Side-chain replacements in an antibody Fv directed at a DUF4031 protein

The target is a DUF4031 domain-containing protein from Actinomycetes, and the sequence used may represent one domain of it.

Target sequence: MTVYVDNARIPARVGRHATTWSHLFADTQDELHAFAARLGLRRSWFQDPVKIGKPFKARPGSRAAENWHYDVTESKRAQAVRLGAVEVSWRDAVAIINARYQAGQGAESEMEKQA

Starting Fv: VH: EVQLVESGGGLIQPGGSLRLSCVVSGFTFRLSHMSWIRQAPGKGLEWVSVIRLLDITSYADSVKGRFTISRDSSQNTLYLQMNSLRAEDTAVYYCARGRRSLNAWGQGTLVTVSS VL: DIQMTQSPSPLSASVGDRVTITCQASQDISHFLNWYQQKPGKAPKLLIHDASRLQAGVPSRFSGSGSGTDFTFTISSLQPEDIATYYCQQHFSTPLTFGGGTKVEIK

Backbone model:
């Protein structure tokens, strides 16, 4: 499995503590959910663009629908890296998701899933 | 038809360098994850390295700093640059395709590191 | 790193026998485990991915089960062409790791 964590580090608060949000994502959702469970993340924290609008829900099958992820604090980010998540820049994260989306528009994605 | 063909193996002295090639066809190479796996004579399988989308790489600890995985998508060729070779690097080297599994393999190329 | 322990090794059986190979991971890997067959002098071939999913074109006598740390690979009726070494491999995290292999021989 390949799980990625970016370096967005968007300022945030968790309880009384200042921290940052970075994004945890993967090649497939089942890989992401299994890895997130190992980090102690709750499934309800999953950010699914089809189900959560900002301001609008993404259309199923759109590029925006591919932005599914978990938000991680700096502490959880560090733990993810120790468990084998691949560190990427936020720019590389966008490019990975774009490439995954483009691959899903063709027969190559179906062949790779079936293989 | 998916094909993977390794080449570039041979006999080399310790401290020497070799570059392995894997020429591929029958799938969209630029979108694929590709790995090198090695097998010492009479021994089991050992993962060496992977190259992912955007050429994001990972390595086994035993080869970090000495081996470099790369690809030329215009030539459908995966490479493994092996520097500072040691006797324990003696193995058949396979290239393999896959994100969640190694679903296509070449037939391998033998590297022998001996005085 | 995740260690993968295979047993038995080696294994001898007769044609028609049910063959069972086990694989244990040093930590929970969910269902992210693959099984490969390697015949002498040949590259490995993927048989089963994600613990229990049979690759297209693989005979139905091959099966896999398990989740977490304990996994089982079964050949329901051993055939002469099944003489090979079988490897489990976790794909939960890098470094990707293989079991030590189980050489299956015909009595």
């Amino acid at each position: 499995m390949t799980v990625y964590v970016d370096n967005a580090r968007i300022p945030a608060r968790v309880g009384r503590h200042a921290t940052t949000w970075s994004h945890l994502f993967a090649d497939t959702q089942d890989e992401l959910h299994a890895f997130a469970a190992r980090l102690g993340l709750r499934r309800s924290w999953f950010q699914d663009p089809v189900k959560i609008g900002k301001p609008f829900k993404a259309r199923p099958g759109s590029r925006a629908a591919e932005n599914w992820h978990y938000d991680v604090t700096e502490s959880k980010r560090a733990q993810a890296v120790r468990l084998g998540a691949v560190e990427v820049s936020w720019r590389d994260a966008v490019a990975i998701i774009n490439a995954r989306y483009q691959a899903g528009q063709g027969a190559e994605s179906e062949m790779e899933k079936q293989a | 038809e998916v094909q993977l063909v390794e080449s570039g193996g041979g006999l080399i002295q310790p401290g020497g360098s070799l570059r392995l090639s894997c020429v591929v066809s029958g799938f969209t190479f630029r979108l694929s994850h590709m790995s090198w796996i090695r097998q010492a004579p009479g021994k089991g399988l050992e993962w060496v390295s992977v190259i992912r989308l955007l050429d994001i790489t990972s390595y086994a600890d035993s080869v970090k700093g000495r081996f470099t995985i790369s690809r030329d998508s215009s030539q459908n060729t995966l490479y493994l640059q092996m520097n500072s070779l040691r006797a324990e690097d003696t193995a058949v080297y396979y290239c393999a395709r896959g994100r969640r599994s190694l679903n296509a393999w070449g037939q391998g190329t033998l590297v022998t590191v001996s005085s | 790193d995740i260690q993968m322990t295979q047993s038995p090794s080696p294994l001898s059986a007769s044609v028609g026998d049910r063959v069972t190979i086990t694989c244990q991971a040093s930590q929970d890997i969910s269902h992210f485990l693959n099984w490969y067959q390697q015949k002498p002098g040949k590259a490995p071939k993927l048989l089963i991915h994600d613990a229990s999913r049979l690759q297209a074109g693989v005979p139905s006598r091959f099966s896999g089960s398990g989740s977490g740390t304990d996994f089982t690979f079964t050949i329901s009726s051993l055939q002469p062409e099944d003489i090979a070494t079988y490897y489990c491999q976790q794909h939960f995290s890098t470094p990707l790791t293989f079991g030590g292999g189980t050489k299956v021989e015909i009595k």

The site spans the N-terminal Met1, Thr2 and Tyr4, a loop bearing Asp27 and Thr28, a helix from Asp30 to Arg38, the stretch from Leu83 to Val88, and a helix from Asp92 to Ala103. Numbering is sequential along each chain; antibody residues are marked VH or VL, and unmarked residues are the target's. All structures and binding effects described here are predicted by computation, not measured. Each mutant is made from, and compared with, the best design so far, called the working design.

The first mutant, VH Arg100Tyr with VH Ser101Thr, is a much poorer predicted binder. In the starting CDR-H3, VH Arg100 forms a salt bridge with Asp30 and lies against Glu31, while VH Ser101 only grazes Ala115. The mutant has no reliable pose, but removing a positive charge beside two carboxylates is a plausible cause.

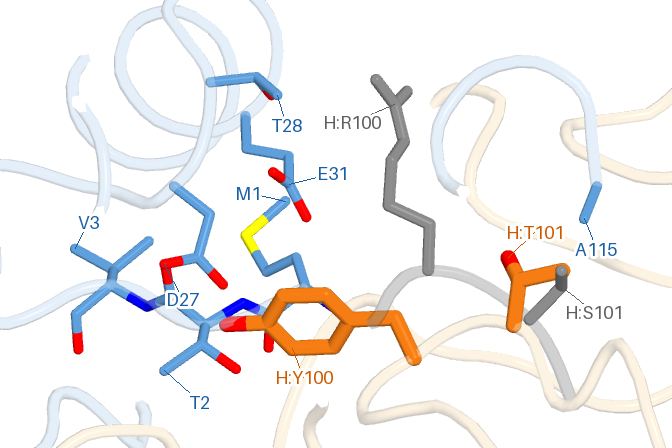
VH Arg100Tyr and VH Ser101Thr laid onto the earlier pose near Asp27, Thr28 and Glu31, with old side chains gray, new ones orange and target residues blue. Dashes in these pictures mark polar contacts in a single prediction; the discussion ignores those that don't recur across predictions.

Combining VH Leu54Arg with VH Asn103Leu also gives a much poorer predicted binder. VH Leu54, in CDR-H2, rests on Asp92, Ala95 and Ile96, and VH Asn103 hydrogen-bonds to the backbone of Ala115. Arginine may suit that largely apolar patch badly, and leucine has no polar side chain, but without a trustworthy pose neither explanation can be checked.

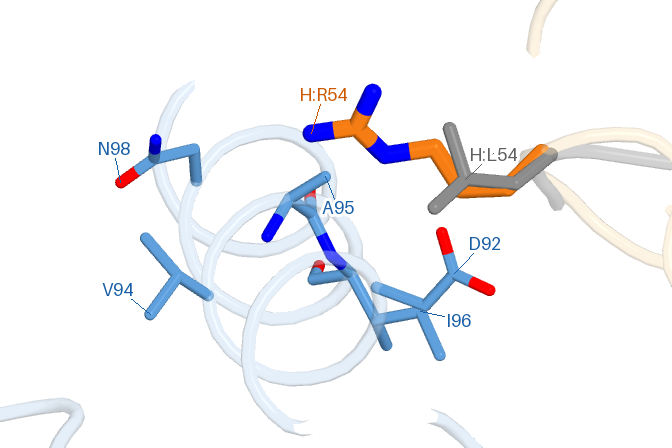
VH Leu54Arg laid onto the earlier pose beside Asp92, Ala95 and Ile96.

With VL His31Lys and VL Ser93Ile, the Fv is a better predicted binder. In CDR-L1, lysine turns a hydrogen bond to Asp30 into a salt bridge. In CDR-L3, isoleucine packs against Leu83, which serine scarcely reached. VH Arg99 also gains a backbone hydrogen bond to Met1, although VH Leu31 leaves Ala103. Both replacements match the chemistry opposite them, so either may contribute, and both enter the working design.

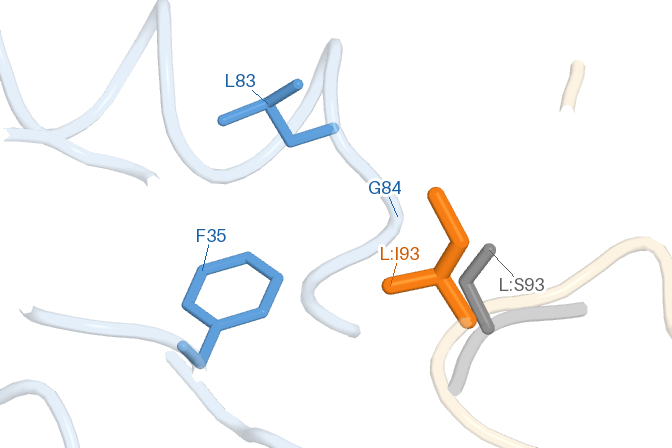
VL Ser93Ile with Phe35, Leu83 and Gly84.

VH Ser32Leu together with VH Arg52Ser makes a much poorer predicted binder. In the working design, VH Ser32 of CDR-H1 hydrogen-bonds to Gln114, and VH Arg52 of CDR-H2 both hydrogen-bonds to Thr2 and lies along it. Leucine lacks the hydroxyl and serine lacks arginine's reach, and the mutant cannot be placed with confidence.

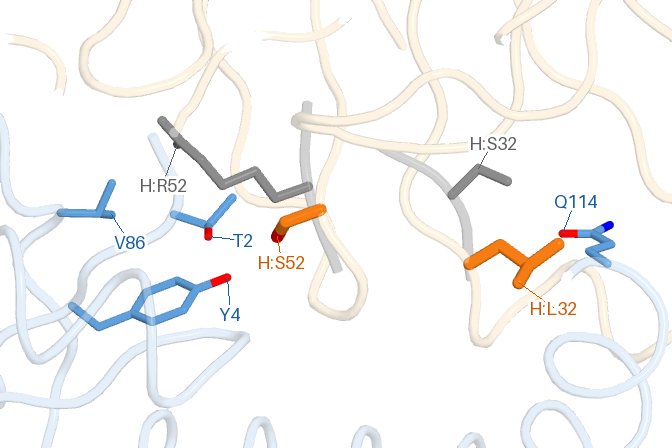
VH Arg52Ser and VH Ser32Leu with Thr2, Tyr4 and Gln114.

The mutant carrying VH Arg100Leu and VL Phe92Trp is a far poorer predicted binder. Leucine keeps arginine's packing against Glu31 and Ala115 but gives up the Asp30 salt bridge and a hydrogen bond to Thr28. In CDR-L3, tryptophan retains phenylalanine's contacts with Met1, Ala34 and Phe35 but loses Arg38. Apolar contact alone seems an inadequate substitute for arginine, though the larger ring may share the blame.

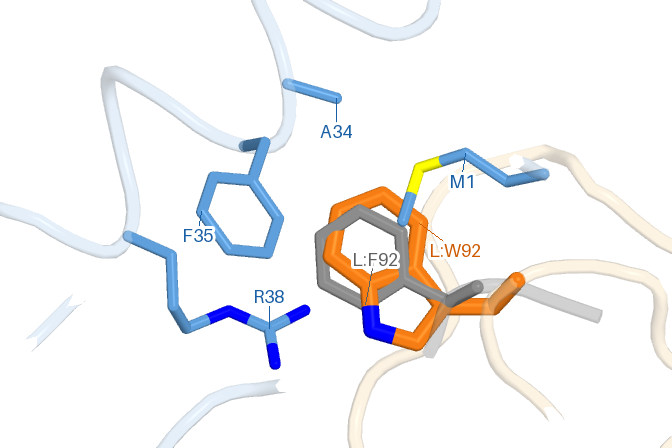
VL Phe92Trp with Met1, Ala34, Phe35 and Arg38.

Replacing two CDR-H2 residues, VH Arg52His and VH Leu54Val, yields a much poorer predicted binder. Histidine abandons Thr2, hydrogen-bonding to Tyr4 and touching Ile96 instead. The pose shifts, and VH Arg100 loses its bond to Thr28. Valine keeps all of leucine's partners, which points toward the loss of arginine as the likelier cause.

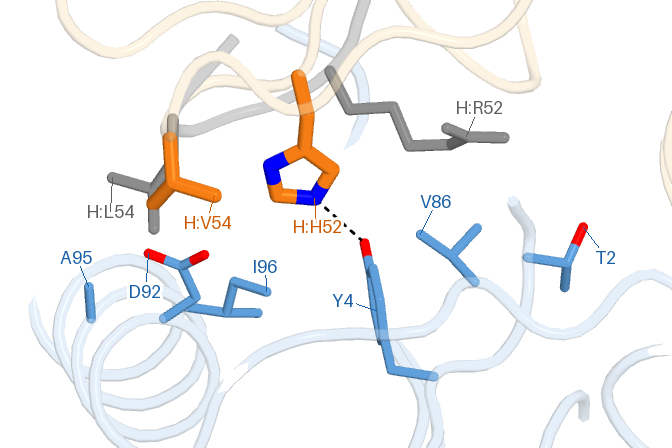
VH Leu54Val and VH Arg52His with Thr2, Tyr4, Asp92, Ala95 and Ile96.

VH Leu31Met paired with VL Phe32Tyr is a poorer predicted binder. Methionine reaches Ala99 and Ala103 from CDR-H1, where leucine only brushed Gln114. Tyrosine preserves the CDR-L1 ring's packing on Met1, Glu31 and Ala34 and adds a hydrogen bond to Asp30. VH Arg99 and VH Arg100 gain salt bridges to Glu31, while the former loses its backbone bond to Met1. These contacts, mostly gains, do not explain the result.

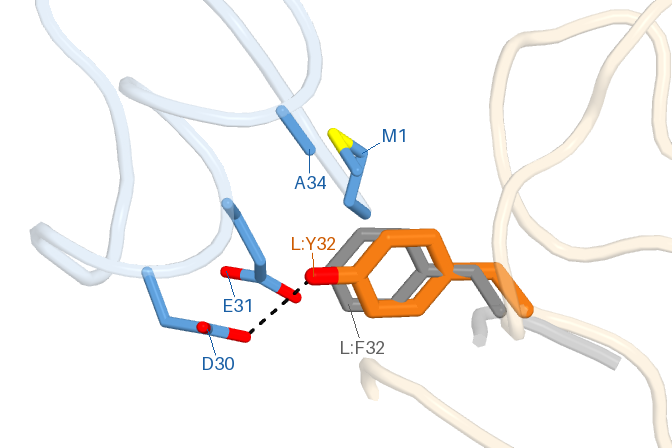
VL Phe32Tyr with Met1, Asp30, Glu31 and Ala34.

When VL Phe32Tyr is joined instead by VH Gly98Pro, the result is a much poorer predicted binder. Proline makes no lasting contact where glycine grazed Gln114. Tyrosine hydrogen-bonds to both the side chain and backbone of Asp30, while VH Arg100 trades Asp30 and Thr28 for a salt bridge with Glu31. Proline may constrain CDR-H3 unfavorably, or the new hydroxyl may compete with arginine for Asp30.

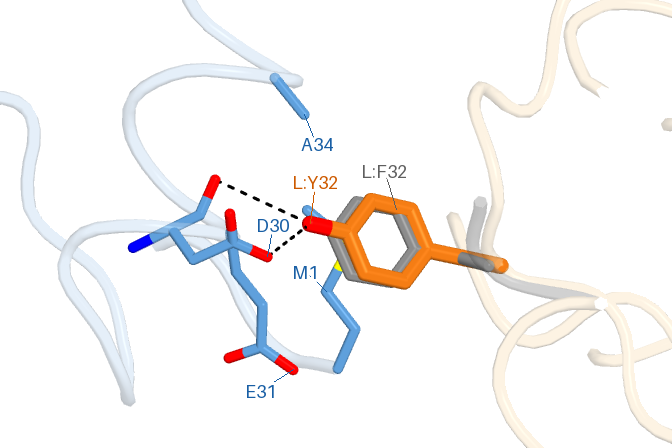
VL Phe32Tyr, in the mutant that also carries VH Gly98Pro, beside Met1, Asp30, Glu31 and Ala34.

A mutant with VH Ser32Glu and VH Arg52Gly is a poorer predicted binder. Neither new residue holds a steady contact, so the hydrogen bonds to Gln114 and Thr2 disappear. The Fv settles differently, with VH His33 bonding to Asp27 and VL Phe32 leaving Met1. The new contacts apparently do not make up for the weakened hold on the target's N-terminus.

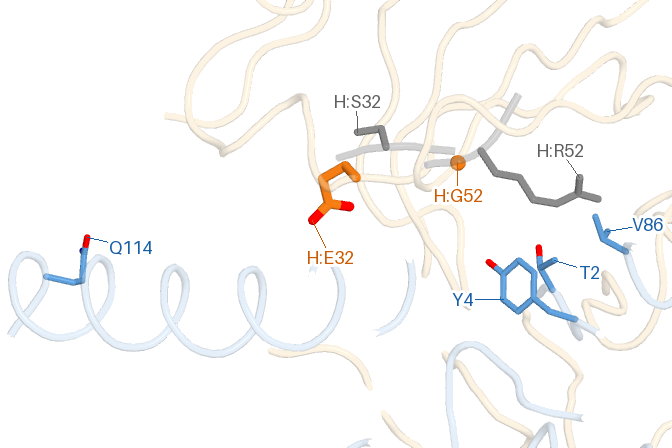
VH Arg52Gly and VH Ser32Glu with Thr2, Tyr4 and Gln114.

Introducing VH Arg52Asn and VL Phe32Leu produces a far poorer predicted binder. The former shortens the side chain bonded to Thr2, and the latter removes the ring covering Met1, Glu31 and Ala34. No dependable pose emerges, perhaps because both chains lose contact with the N-terminus at once.

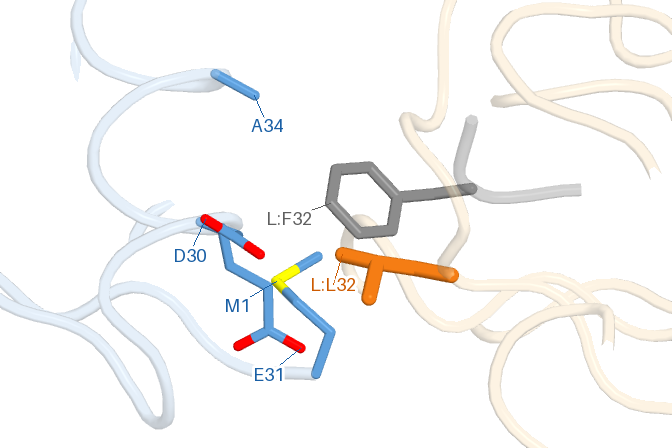
VL Phe32Leu with Met1, Asp30, Glu31 and Ala34.

The light-chain pair VL Ser30Thr and VL Phe92Thr gives a poorer predicted binder. At VL position 30, in CDR-L1, threonine is as marginal to Ala34 as serine was. At VL position 92 it only skims Met1 and Arg38, whereas phenylalanine packed against both and against Ala34 and Phe35. VL Phe32 and VL His91 also lose contacts with Met1. A small polar residue probably leaves this apolar surface underfilled.

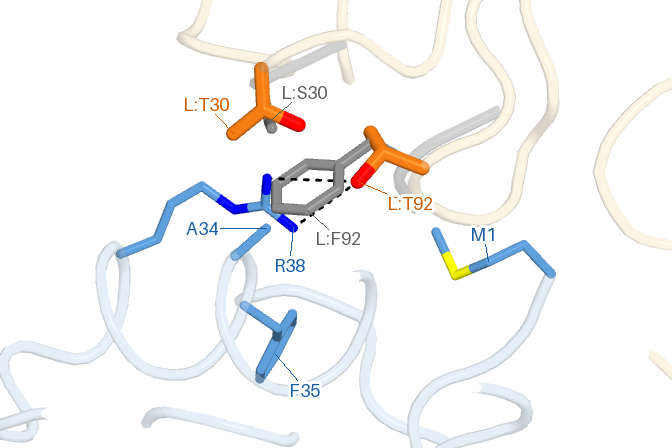
VL Phe92Thr and VL Ser30Thr with Met1, Ala34, Phe35 and Arg38.

With VH Phe27Trp and VH Arg100Leu, the Fv is a poorer predicted binder. VH position 27, in CDR-H1, is peripheral, as phenylalanine hardly meets Glu110 and tryptophan has no stable partner. Leucine makes only glancing contact with Met1, Thr28 and Glu31, so the missing bonds to Thr28 and Asp30 are the likelier explanation.

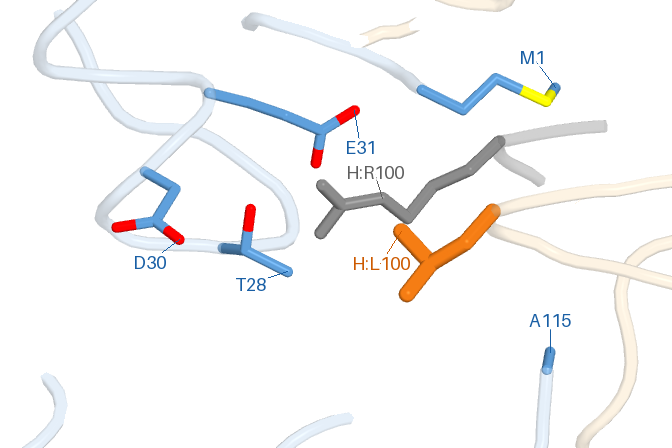
VH Arg100Leu with Met1, Thr28, Asp30 and Glu31.

VH Leu31Val combined with VH Arg52Gln is a much poorer predicted binder. The leucine had only a faint contact with Gln114, whereas the arginine was bonded to Thr2. Suspicion therefore falls on the shorter, neutral glutamine, although the pose is too uncertain to show what either new residue does.

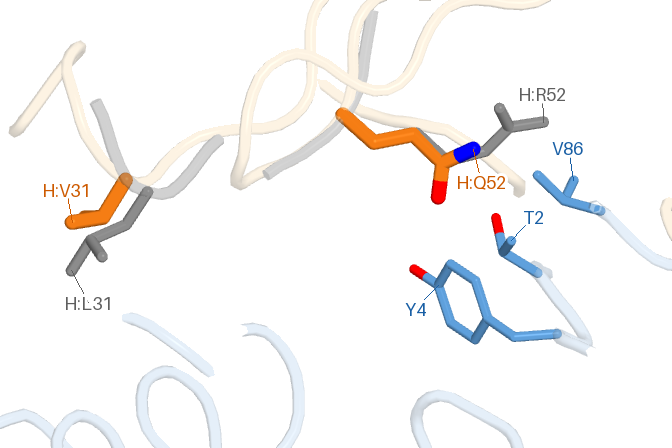
VH Arg52Gln and VH Leu31Val laid onto the earlier pose, with Thr2, Tyr4 and Val86.

Pairing VH Arg52Gln with VL Thr94Tyr likewise gives a much poorer predicted binder. Here glutamine reproduces arginine's hydrogen bond and packing with Thr2. In CDR-L3, tyrosine swaps threonine's slight contact with Gly84 for equally slight ones with Met1 and Thr2. The contacts leave the decline unexplained, but keeping the Thr2 bond is evidently no guarantee.

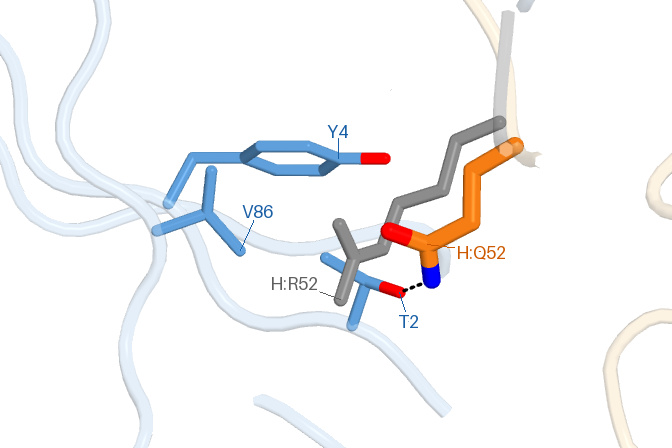
VH Arg52Gln with Thr2, Tyr4 and Val86.

The combination of VH Arg100Tyr and VL His91Val is a poorer predicted binder. Tyrosine merely rests on Thr28, without arginine's hydrogen bond or its salt bridge to Asp30. In CDR-L3, valine loses histidine's hydrogen bonds to the Met1 backbone, and VL Phe92 leaves Met1 too. The decline fits the other losses of charge at VH position 100, without isolating that cause.

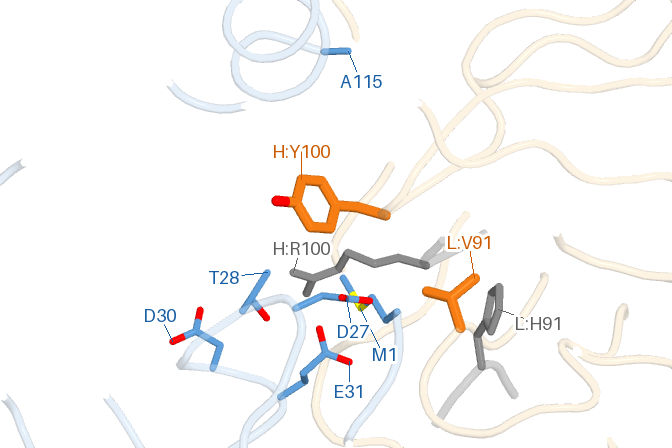
VH Arg100Tyr and VL His91Val with Met1, Thr28, Asp30 and Glu31.

VH Leu54Val with VL His91Ser makes a better predicted binder. Valine keeps Ala95 and Ile96 while releasing Asp92, and serine gives up the bonds to Met1, only brushing it and Glu31. The gains lie elsewhere, with VH Arg30 bonding to Gln102, VH Leu31 reaching Ala103 and VH Arg52 packing against Tyr4. The smaller side chains may let VH seat more closely. Both join the working design, and their success suggests that the earlier mutants with valine at VH position 54 or VL position 91 suffered mainly from losing an arginine.

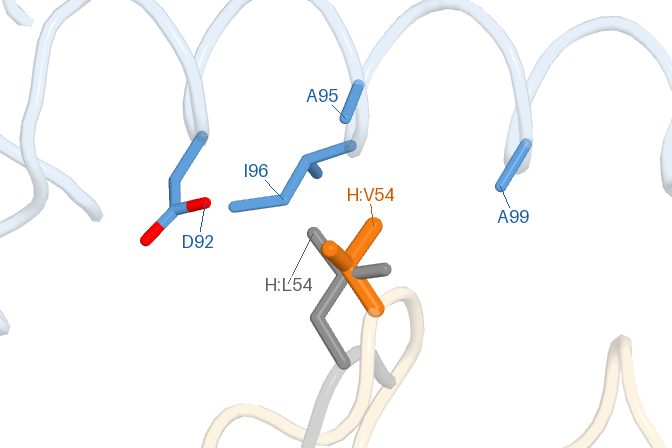
VH Leu54Val with Asp92, Ala95, Ile96 and Ala99.

Adding VH His33Gln and VH Gly98Val gives a better predicted binder. In CDR-H1, glutamine hydrogen-bonds to Asp27, which histidine barely approached. In CDR-H3, valine packs against Met1, where glycine offered no steady contact. VH Ile56 loses Asp92, but a flexible donor facing a carboxylate and an apolar group facing methionine are both plausible gains. The pair is carried into the working design.

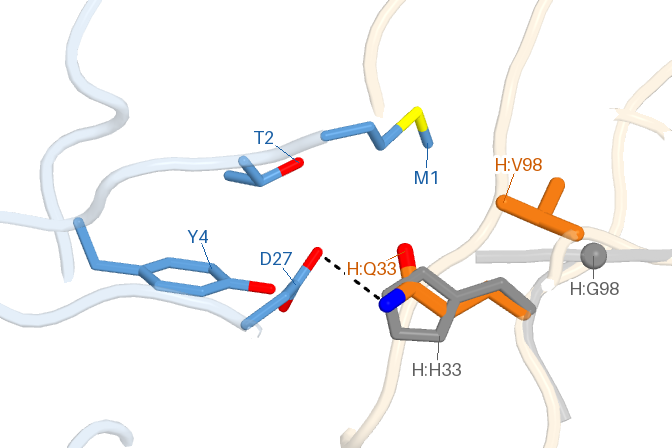
VH His33Gln and VH Gly98Val with Met1, Thr2, Tyr4 and Asp27.

The CDR-H2 mutant VH Arg52Thr with VH Leu53Trp is a much poorer predicted binder. Threonine loses Thr2 and hardly reaches Tyr4, while tryptophan covers the target's Ala99 and Arg100 as leucine did. The hydrogen bonds from VH Arg30 to Gln102 and from VH Gln33 to Asp27 also break. Loss of the long arginine is again suspect, though the bulky indole could disturb CDR-H1.

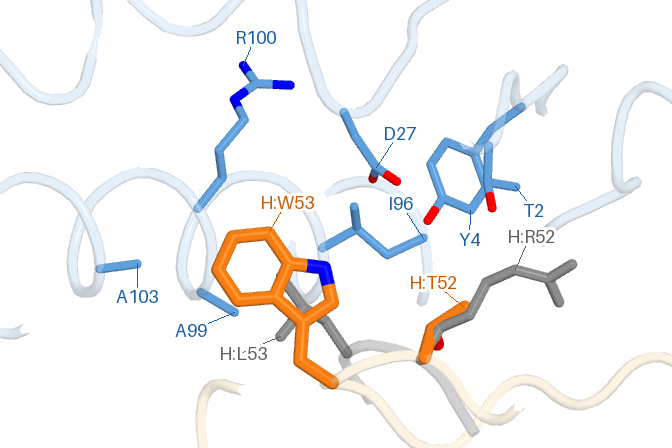
VH Leu53Trp and VH Arg52Thr with Thr2, Tyr4, Ala99 and the target's Arg100.

The best design overall thus carries VH His33Gln, VH Leu54Val, VH Gly98Val, VL His31Lys, VL His91Ser and VL Ser93Ile. It is a much better predicted binder than the starting Fv, and its interface is modelled with confidence.

Final Fv: VH: EVQLVESGGGLIQPGGSLRLSCVVSGFTFRLSQMSWIRQAPGKGLEWVSVIRLVDITSYADSVKGRFTISRDSSQNTLYLQMNSLRAEDTAVYYCARVRRSLNAWGQGTLVTVSS VL: DIQMTQSPSPLSASVGDRVTITCQASQDISKFLNWYQQKPGKAPKLLIHDASRLQAGVPSRFSGSGSGTDFTFTISSLQPEDIATYYCQQSFITPLTFGGGTKVEIK

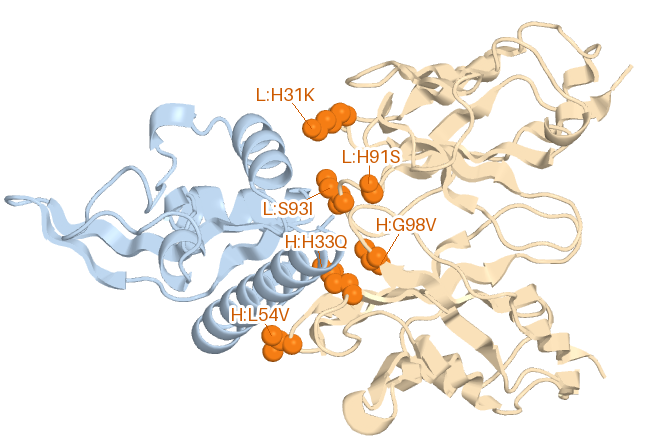
The final complex, with the target pale blue, the Fv pale orange and side chains that differ from the start as orange spheres.

Because replacements came in pairs, the preferences of single positions remain inferences. The predictions most consistently favor arginine at VH position 52, against Thr2 and Tyr4, and at VH position 100, against Asp30; every mutant lacking either is a poorer predicted binder. The acidic patch also suits lysine at VL position 31, facing Asp30, and a donor such as glutamine at VH position 33, facing Asp27. VL Asp50 remains near Asp30, a possible repulsion left untested.

Around these polar contacts, the predictions favor apolar side chains of fitting size: phenylalanine at VL positions 32 and 92 along the Asp30 to Arg38 helix, isoleucine at VL position 93 against Phe35 and Gly84, valine at VH position 98 against Met1, and leucine and valine at VH positions 53 and 54 on the helix bearing Ile96 and Ala99. A small serine suffices at VL position 91. They argue against replacing either key arginine and, less firmly, against arginine at VH position 54, proline at VH position 98, and enlarging or shrinking the two VL phenylalanines, even where that adds a hydrogen bond.